The binder covers a patch of the fructosamine kinase FrlD from Actinomycetes that is built around the exposed edge of a β-strand. Helices and loops flank this edge and surround it with arginines and a few nonpolar side chains. The binder is a 68-residue miniprotein. All structures here are models, and every statement about binding comes from a prediction for the interface, not from a measurement.

Target sequence: MNVLGLGDNTVDRFVDRGTDYPGGNCVNVAVYARRLGLDAAYAGVFGDDDLGTRLRAAVAAQGVGTDHSVVRPGATSVSTLHVRDGDRVFLGYEPGGEAVRRPLPLTPSLLAYAASFSLVHSSVYSGTEAGLPRLAGAGPLVSFDFSDEEEFRTPAYLDQVCPHVDLALLSCSHLDEAATRALLAEAVRRGAGLALATRGLHGAIVHDGRTTAVAPARTAAPGSLSDTMGCGDAFLTGFAVSLLGAGWSRRVAPAPAALRDALRRGAEEAYRQCFVEAAFGHGWPTPVERTGPGARPAPQAGPGAAAAAPTPPA

Starting binder sequence: MSEETKERFLEKIKRLAKKYGIDEEASFDGNDLHFYFVGDSENFPEFMKELRELMKELREVIRRDARR

Predicted structure:
């Protein structure tokens, strides 16, 4: 059993810690699969800046294969945040350079590589939607993180993506339980094999078209958390690895008991992730902006520069 | 919260789940209740409605114990 993360990477900048960390949804899933004892790889685009060099080195240091990743000229994307009461608060997102944002083309070589995996994971921030039919047709199970943004939940978007997805992850901490169940039913009706919602402190729900399973959040003692970065990705990974171990395939739907066991494993791995610095540690000091002869004062970011625009989830 | 009180809540959860044909696994770790539920999706709306009332009752018991 092996897992390929195909898509986005980012640097997570914790302003309150003065520290940058490696991250990105597809990176995190590969790293967490590796930590659970599976072979894992990441395929995506690294920038050629200092952040991209550090990010690539940090991913490789986790024992994640990067043989089908490339380096392109341009800046690495940065998600800026701080931690409040163990929770992340996103402050902003600096997208990577144009060439770095362009996804890997699904060449015959990349498709053959992806076909060698039990599970391929991608996301709404990865630019892989047009390739999903070919990925799914090549044999691996496909998981896809739909994040929490309304633009990725329109009927048109769900119709484009869900038919090619065996496991849809939706972040639903902002929805009540009934709205969450309705959204999961909608994703499955539009073609997803399974729909899984994470709901932060309200736990998780999975639906397969007939069966629903529910798990509560597992919370830590106050003051013992590092942060919640990567907890949704850890949940997804624990859930998916549990199903793979139970014989999950496109031909045979998981038994109801396997869904419950997968929720338990997901909850356990998300809980453990709360005690890890950022997504998987391996941070470095945030670069300090230098002023020199002729430098202009940097514009000040306003206090609480809004979380009005959504940022890529970790 | 006493072990007797924990057992009473676990039994209430078991009876509620059985009422709706829901498979359950529930236990306490300290005062933290861990539960997993699985069943036909059509049974979940009413089950979850009643479960929320039971969880409200549990939170009140915990709040009372904390004031002592």
């Amino acid at each position: 059993m092996n897992v390929l993360g195909l898509g986005d990477n980012t640097v997570d900048r914790f302003v309150d810690r003065g520290t940058d960390y490696p991250g990105g949804n597809c990176v995190n899933v590969a790293v967490y699969a590796r930590r659970l004892g599976l072979d894992a790889a990441y395929a995506g685009v690294f920038g050629d800046d200092d952040l991209g060099t550090r990010l690539r080195a940090a991913v490789a240091a986790q024992g994640v294969g990067t043989d089908h990743s490339v380096v392109r000229p341009g800046a690495t994307s940065v998600s800026t945040l701080h931690v409040r009461d163990g929770d992340r608060v996103f402050l902003g997102y600096e997208p990577g350079g144009e060439a770095v944002r362009r996804p890997l083309p699904l060449t015959p070589s990349l498709l053959a590589y992806a076909a060698s995996f039990s599970l391929v994971h991608s996301s709404v921030y990865s630019g892989t939607e047009a390739g999903l039919p070919r990925l799914a047709g090549a044999g691996p199970l496909v998981s896809f993180d739909f994040s929490d943004e309304e633009e990725f939940r329109t009927p048109a978007y769900l119709d484009q993506v869900c038919p090619h997805v065996d496991l849809a992850l939706l972040s639903c901490s902002h929805l009540d339980e009934a709205a969450t169940r309705a959204l999961l039913a909608e994703a499955v009706r539009r073609g997803a094999g399974l729909a899984l919602a994470t709901r932060g402190l309200h736990g998780a729900i999975v639906h397969d078209g007939r069966t629903t399973a529910v798990a509560p959040a597992r919370t830590a003692a106050p003051g013992s958390l590092s942060d919640t970065m990567g907890c949704g990705d850890a949940f997804l990974t624990g859930f998916a690895v549990s199903l793979l171990g139970a014989g999950w395939s496109r031909r045979v739907a998981p038994a109801p008991a396997a869904l419950r066991d997968a929720l338990r494993r997901g909850a356990e791995e998300a809980y453990r992730q709360c005690f890890v610095e950022a997504a998987f540690g391996h941070g470095w000091p945030t670069p300090v902006e230098r002023t020199g002869p002729g430098a202009r004062p940097a514009p000040q970011a306003g206090p609480g520069a809004a979380a009005a625009a959504p940022t890529p989830p970790a | 919260m006493s072990e007797e009180t924990k057992e009473r809540f676990l039994e209430k959860i078991k009876r509620l789940a059985k009422k709706y044909g829901i498979d359950e696994e529930a236990s306490f770790d300290g005062n933290d209740l861990h539960f997993y539920f699985v069943g036909d999706s059509e049974n979940f709306p009413e089950f979850m409605k009643e479960l929320r009332e039971l969880m409200k009752e549990l939170r009140e018991v915990i709040r009372r114990d904390a004031r002592r």

In the starting model, the binder's second strand lies along the target's edge, with backbone hydrogen bonds from Phe37 to target Val214 and from Gly39 to target Thr212. Binder Tyr36 and Val38 rest against the target helix that carries Arg260 and Arg264, and Glu25, on the binder's first strand, forms salt bridges with these arginines. The binder's second helix, beginning at Ser41, covers the other side of the edge.

Residues numbered up to 68 belong to the binder, and all higher numbers to the target. Each candidate is made from, and compared with, the best design so far, called the parent sequence.

## Candidate 1: position 39

Mutating glycine 39 to alanine is expected to hurt considerably. In the parent, this second-strand residue pairs its backbone with target Thr212, whereas the mutant cannot be placed on the target with confidence. Alanine can make the same backbone bond, so the contacts do not explain the loss. The starting sequence remains the parent.

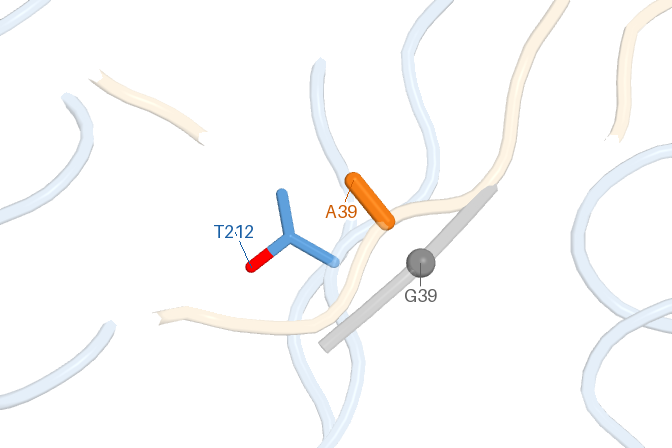
Glycine 39 to alanine beside target Thr212, with the old side chain in gray, the new one in orange and the target in blue. These views use one predicted model apiece and draw its polar contacts as dashes; some don't hold up in repeat predictions, and the text doesn't count them.

## Candidate 2: positions 39, 40 and 41

Combining glycine 39 to alanine, aspartate 40 to glutamate and serine 41 to aspartate is predicted to boost binding. Ala39 preserves the backbone bond to target Thr212, and Glu40 preserves the salt bridge with Arg210. At the start of the second helix, Asp41 gives up the serine's hydrogen bond to His207 but still bonds to Thr212 and now rests against Arg210 and Thr211. Elsewhere, binder Asp23 gains a salt bridge with Arg260.

Since Ala39 alone is unfavorable, one or both acidic mutations presumably make the difference, perhaps by suiting the basic surroundings. All three mutations pass into the parent sequence.

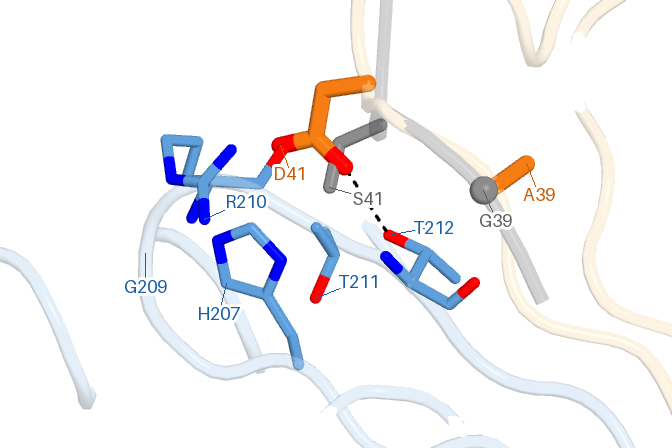
Serine 41 to aspartate and glycine 39 to alanine, with target His207, Arg210, Thr211 and Thr212.

## Candidate 3: position 24

Changing glutamate 24 to alanine is computed to be strongly unfavorable. This first-strand position only grazes target Arg260 with either side chain, although distant Asp41 loses some of its contact with Thr211 and Thr212. The local contacts explain little, but removing a negative charge may weaken long-range attraction to the arginines. Glu24 stays.

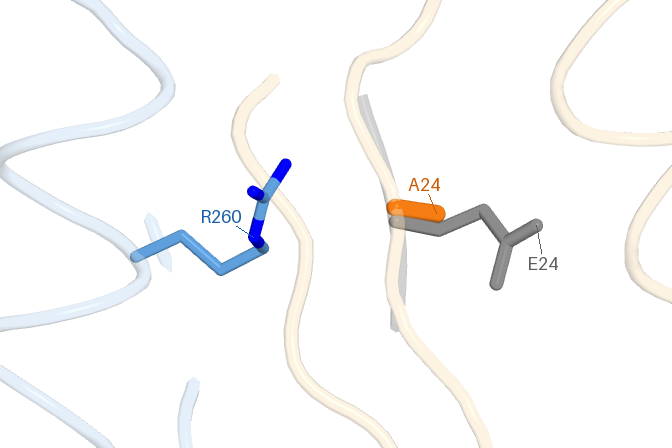
Glutamate 24 to alanine near target Arg260.

## Candidate 4: positions 29, 36 and 41

With aspartate 29 to asparagine, tyrosine 36 to phenylalanine and aspartate 41 to proline, the candidate is expected to be a much weaker binder. No reliable complex emerges. In the parent, Asp29 on the first strand has no lasting target contact, Tyr36 lies among Ala215, Pro216, Arg260, Leu263, Arg264 and Ala267, and Asp41 bonds to Arg210 and Thr212. Proline lacks both an amide hydrogen and a polar side chain, making it a plausible culprit, but the effects cannot be separated here. None of the mutations is retained.

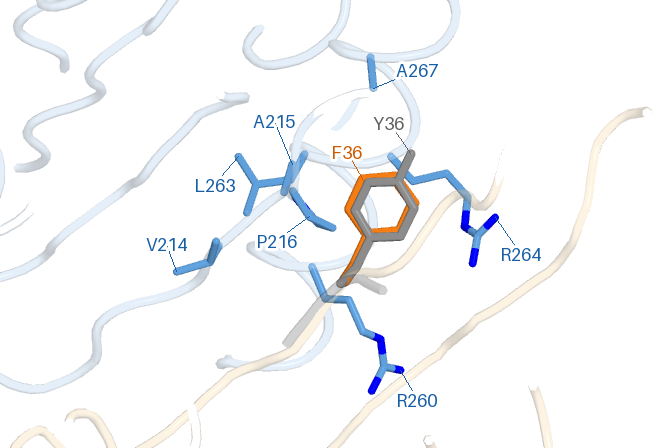
Tyrosine 36 to phenylalanine among target Ala215, Pro216, Arg260, Leu263 and Arg264.

## Candidate 5: positions 36, 39 and 44

The set of tyrosine 36 to glutamine, alanine 39 to serine and phenylalanine 44 to leucine is far inferior by the score. Its position on the target is uncertain. The mutations remove the ring that lies against target Leu263 and its neighbors, alter a residue paired with Thr212, and shrink the second-helix side chain that covers Arg181, Thr212 and Val214. Losing aromatic surface on both sides of the strand edge may be costly, though no single mutation can be blamed. The parent is unchanged.

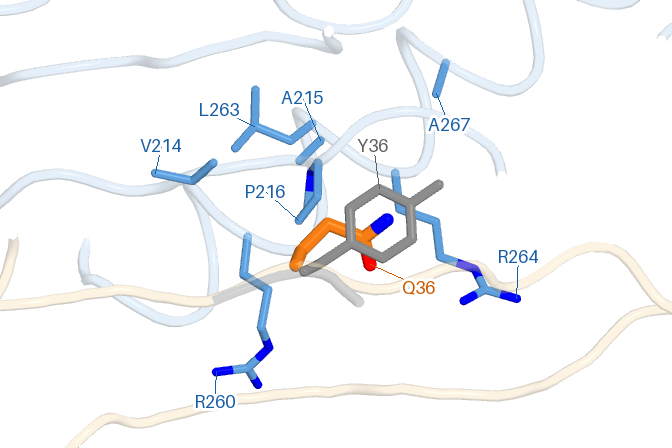
Tyrosine 36 to glutamine among target Ala215, Pro216, Arg260, Leu263 and Arg264.

## Candidate 6: position 35

Mutation of phenylalanine 35 to glutamine is expected to help. The phenylalanine, on the second strand, only skims target residues Val214 to Pro216, whereas the glutamine settles against Pro216. Further along, binder Asp32 gains packing and a salt bridge with Arg218, and the backbone of Leu33 bonds to Thr219. In exchange, Tyr36 and Phe37 lose some packing. A slimmer, more flexible side chain may let this end of the strand approach the target loop. Gln35 joins the parent sequence.

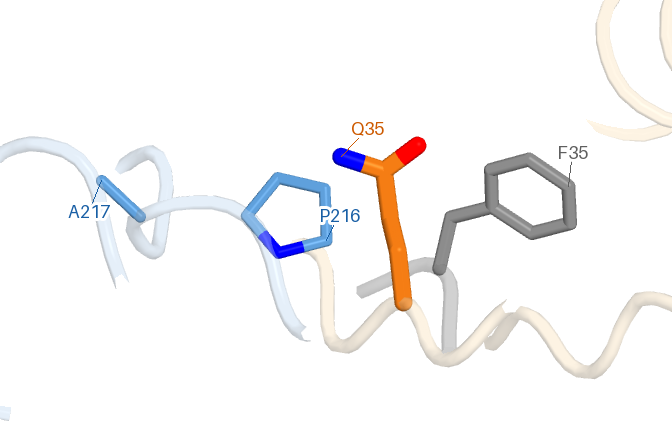
Phenylalanine 35 to glutamine beside target Pro216 and Ala217.

## Candidate 7: position 21

Replacing glycine 21 with lysine is predicted to diminish binding sharply. Neither residue makes persistent contact with the target from this binder loop, yet the newly acquired contacts of Asp32 with Arg218 and of Leu33 with Thr219 disappear. The effect appears indirect: the loop may need a backbone shape that favors glycine, or the positive charge may be repelled by the target's arginines. Gly21 is kept.

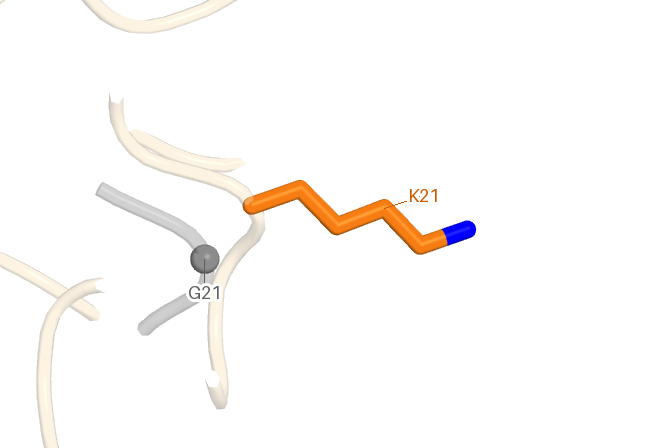
Glycine 21 to lysine, with no target residue near enough to be drawn.

## Candidate 8: positions 32, 34 and 41

Together, aspartate 32 to leucine, histidine 34 to leucine and aspartate 41 to proline are computed to be highly unfavorable. The prediction does not settle on a bound arrangement. In the parent, Asp32 forms a salt bridge with target Arg218 and bonds to the backbone of Thr219 and Ala220, while His34 leans on Arg218. At the strand's other end, Asp41 now has a salt bridge with Arg181 alongside its hydrogen bonds.

Nonpolar side chains cannot reproduce these polar interactions, so both ends of the strand probably lose their hold, in unknown proportions. The candidate is set aside.

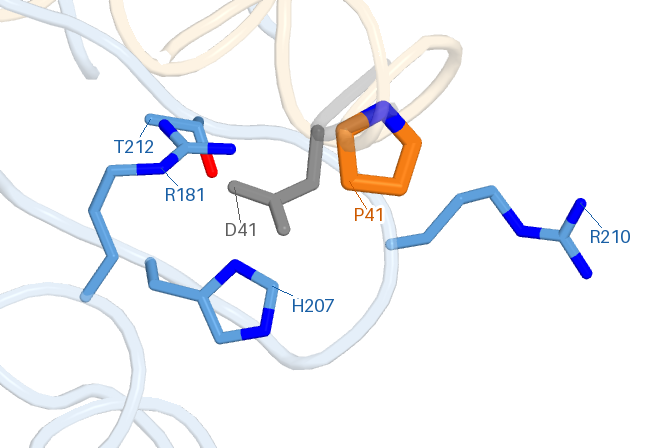
Aspartate 41 to proline, laid onto the parent's pose, with target Arg181, His207, Arg210 and Thr212.

## Candidate 9: position 41

Returning aspartate 41 to serine is predicted to leave binding about the same. Serine gives up the interactions with target Arg181, but it hydrogen-bonds to His207 and Thr212 and keeps the backbone bond with Arg210. A small hydrogen-bonding residue therefore seems sufficient, with or without a charge. This hints that Glu40 matters to the gain in candidate 2, although the background has since changed. The parent keeps Asp41.

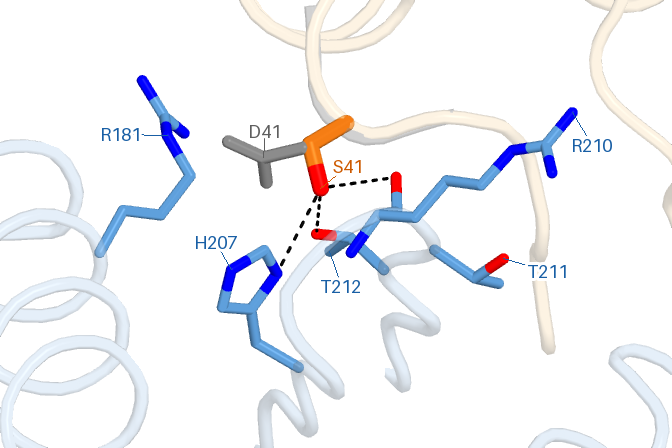
Aspartate 41 to serine, with target Arg181, His207, Arg210 and Thr212.

## Candidate 10: position 36

On its own, tyrosine 36 to phenylalanine gives what is expected to be a stronger binder. Both rings contact target Ala215, Arg260, Leu263 and Arg264, so the gain is not a matter of new partners. The site, lined by nonpolar residues and the aliphatic stems of arginines, may simply suit a ring without a hydroxyl. The result also suggests that candidate 4 suffers from its other mutations, though its parent differs. Phe36 is carried forward.

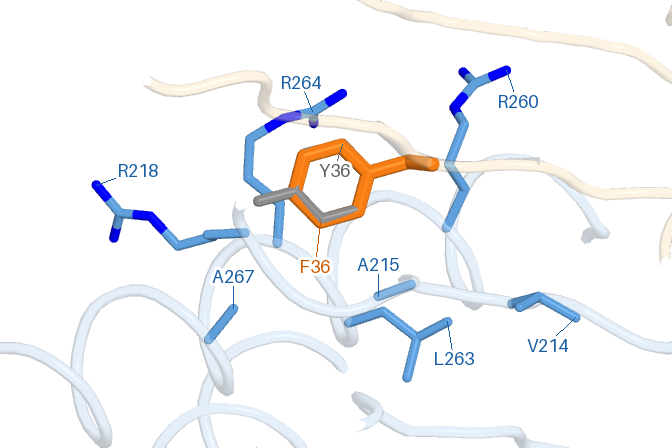
Tyrosine 36 to phenylalanine, with target Ala215, Arg260, Leu263 and Arg264.

## Candidate 11: position 32

Changing aspartate 32 to asparagine is expected to hurt severely. The parent's aspartate engages target Arg218 and the backbone of Thr219 and Ala220, but the mutant yields no dependable model of the complex. Asparagine is nearly the same size, yet it is neutral and exchanges an accepting oxygen for a donor group. The carboxylate itself thus appears important, consistent with the result for the leucine-containing candidate 8. Asp32 remains.

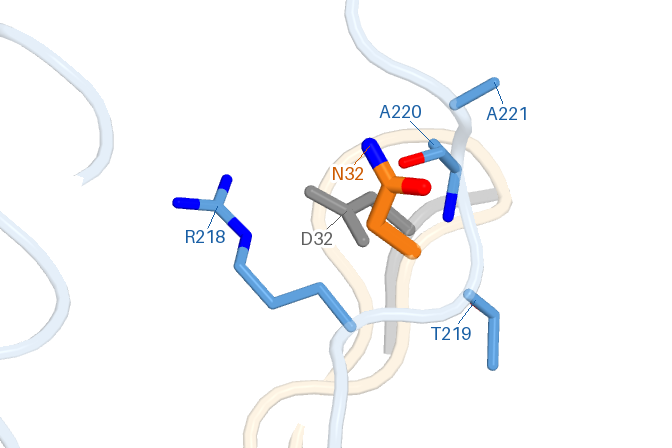
Aspartate 32 to asparagine, laid onto the parent's pose, with target Arg218, Thr219 and Ala220.

## Candidate 12: position 38

The valine 38 to alanine mutant is markedly inferior by the score. From the second strand, valine reaches target Ala213, Pro256 and Arg260, while alanine falls short of Arg260. Binder Asp41 also loses its contacts with Arg181 and His207. The branched side chain probably fills the space between the target's strand and helix, and it also favors a strand conformation more than alanine does. Val38 is retained.

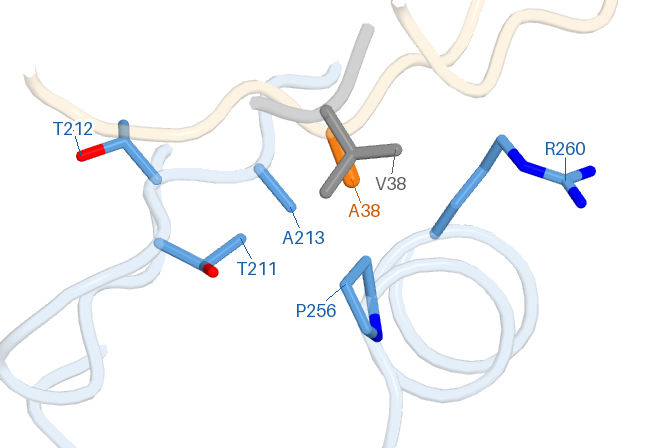
Valine 38 to alanine, with target Ala213, Pro256 and Arg260.

## Candidate 13: position 23

Lengthening aspartate 23 to glutamate is computed to be very unfavorable. The aspartate, on the first strand, forms a salt bridge with target Arg260, whereas the mutant has no trustworthy placement. Because the charge is conserved, side-chain length or local backbone preference may be responsible, but the contacts cannot decide this. The parent keeps Asp23.

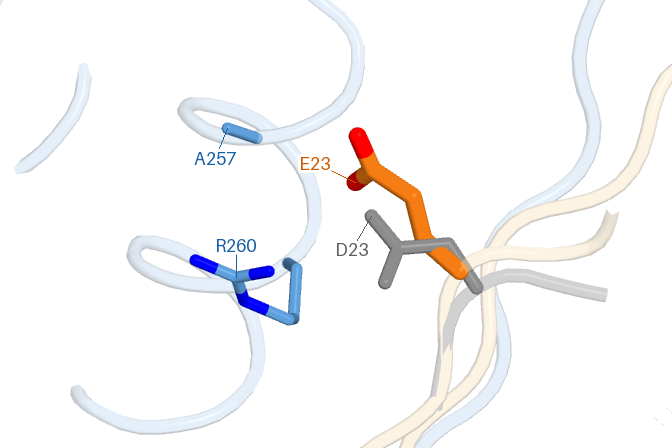
Aspartate 23 to glutamate near target Ala257 and Arg260.

## Candidate 14: position 25

Shortening glutamate 25 to aspartate is predicted to diminish binding substantially. Glutamate rests on target Arg260 and forms salt bridges with both it and Arg264, while aspartate engages only Arg264. The mutant no longer sits close to the like charge of Asp261, but this evidently does not compensate, and binder Pro45 and Met48 also lose packing. The longer side chain seems necessary to span the arginines, and Glu25 stays.

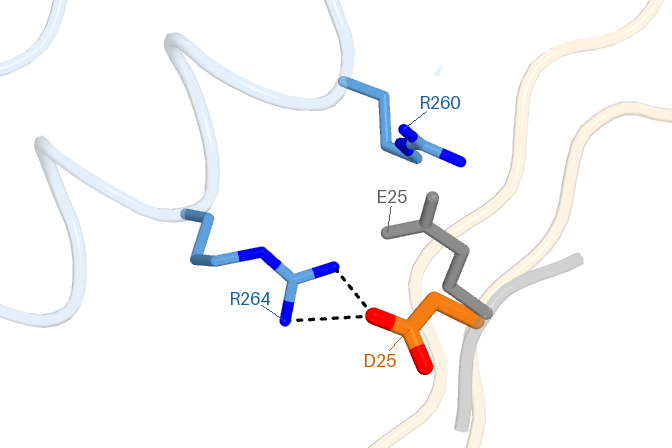
Glutamate 25 to aspartate, with target Arg260 and Arg264.

## Candidate 15: position 45

With proline 45 mutated to asparagine, the design is expected to be a far weaker binder. In the second helix, proline's packing against target Arg181 gives way to a hydrogen bond with the same residue. Farther off, Glu25 loses its packing on Arg260, Asp32 its packing on Arg218, and Asn31 its backbone bond to Thr219. The rigid proline may help set the helix and the overall pose in a way that an exposed hydrogen bond cannot. The mutation is not adopted.

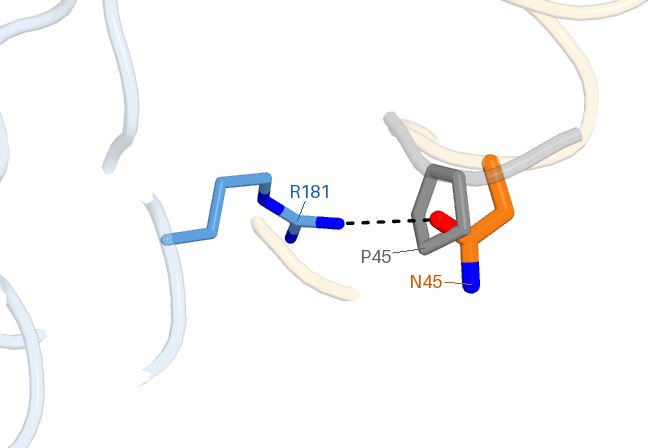
Proline 45 to asparagine beside target Arg181.

## Candidate 16: position 40

Reversing the charge, glutamate 40 to lysine, is expected to hurt greatly. In the parent, this last residue of the second strand lies against target Arg210, while lysine makes only glancing contact with Arg210 and Thr211. At the opposite end, Asp32 loses its salt bridge with Arg218 and Asn31 its bond to Thr219. Repulsion from Arg210 plausibly displaces the strand. The parent sequence stands.

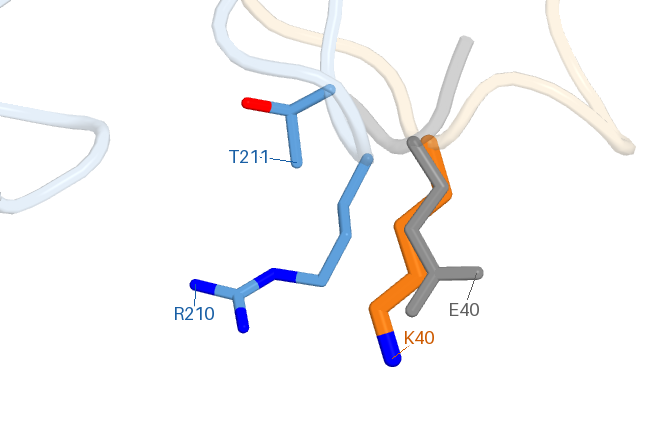
Glutamate 40 to lysine, with target Arg210 and Thr211.

## The resulting design

The best design is candidate 10, which differs from the start by phenylalanine 35 to glutamine, tyrosine 36 to phenylalanine, glycine 39 to alanine, aspartate 40 to glutamate and serine 41 to aspartate. It is far superior to the starting design by the score, and its interface is modelled with confidence.

Final binder sequence: MSEETKERFLEKIKRLAKKYGIDEEASFDGNDLHQFFVAEDENFPEFMKELRELMKELREVIRRDARR

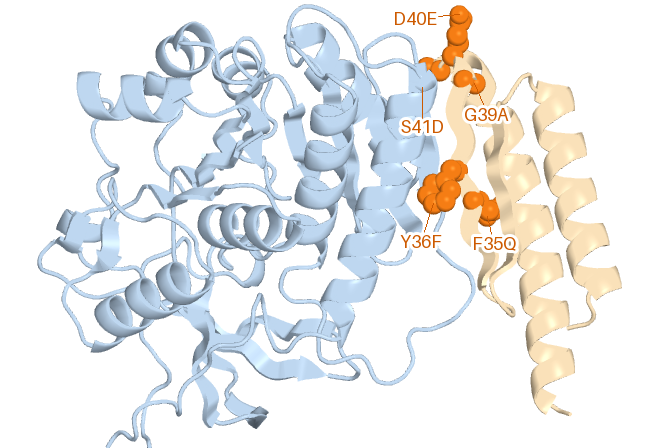
The whole final complex, with the target in pale blue, the binder in pale orange and the side chains that differ from the start as orange spheres.

## What the target wants

The predictions favor a binder strand paired with the target's exposed edge, through the backbones of positions 37 and 39 at target Val214 and Thr212. Toward the helix bearing Arg260, they favor nonpolar side chains: phenylalanine over tyrosine at 36, and valine over alanine at 38. Glutamine is preferred to phenylalanine at 35, beside Pro216. On the other side, Phe44, Pro45 and Met48 cover target Val214, Arg181 and Glu177, although only Pro45 is tested by itself.

Around this core, the predictions favor acidic residues matched in length to the target's arginines: Asp23 for Arg260, Glu25 for Arg260 and Arg264, Asp32 for Arg218 and the adjoining backbone, and Glu40 beside Arg210. Position 41 accepts either aspartate or serine.

They disfavor lysine at 21 or 40, removal of the charge at 24 or 32, and even conservative exchanges of aspartate and glutamate at 23 and 25. Proline at 41 is suspect, though it appears only in combinations, and alanine at 39 is supported only together with Glu40 and a small polar residue at 41.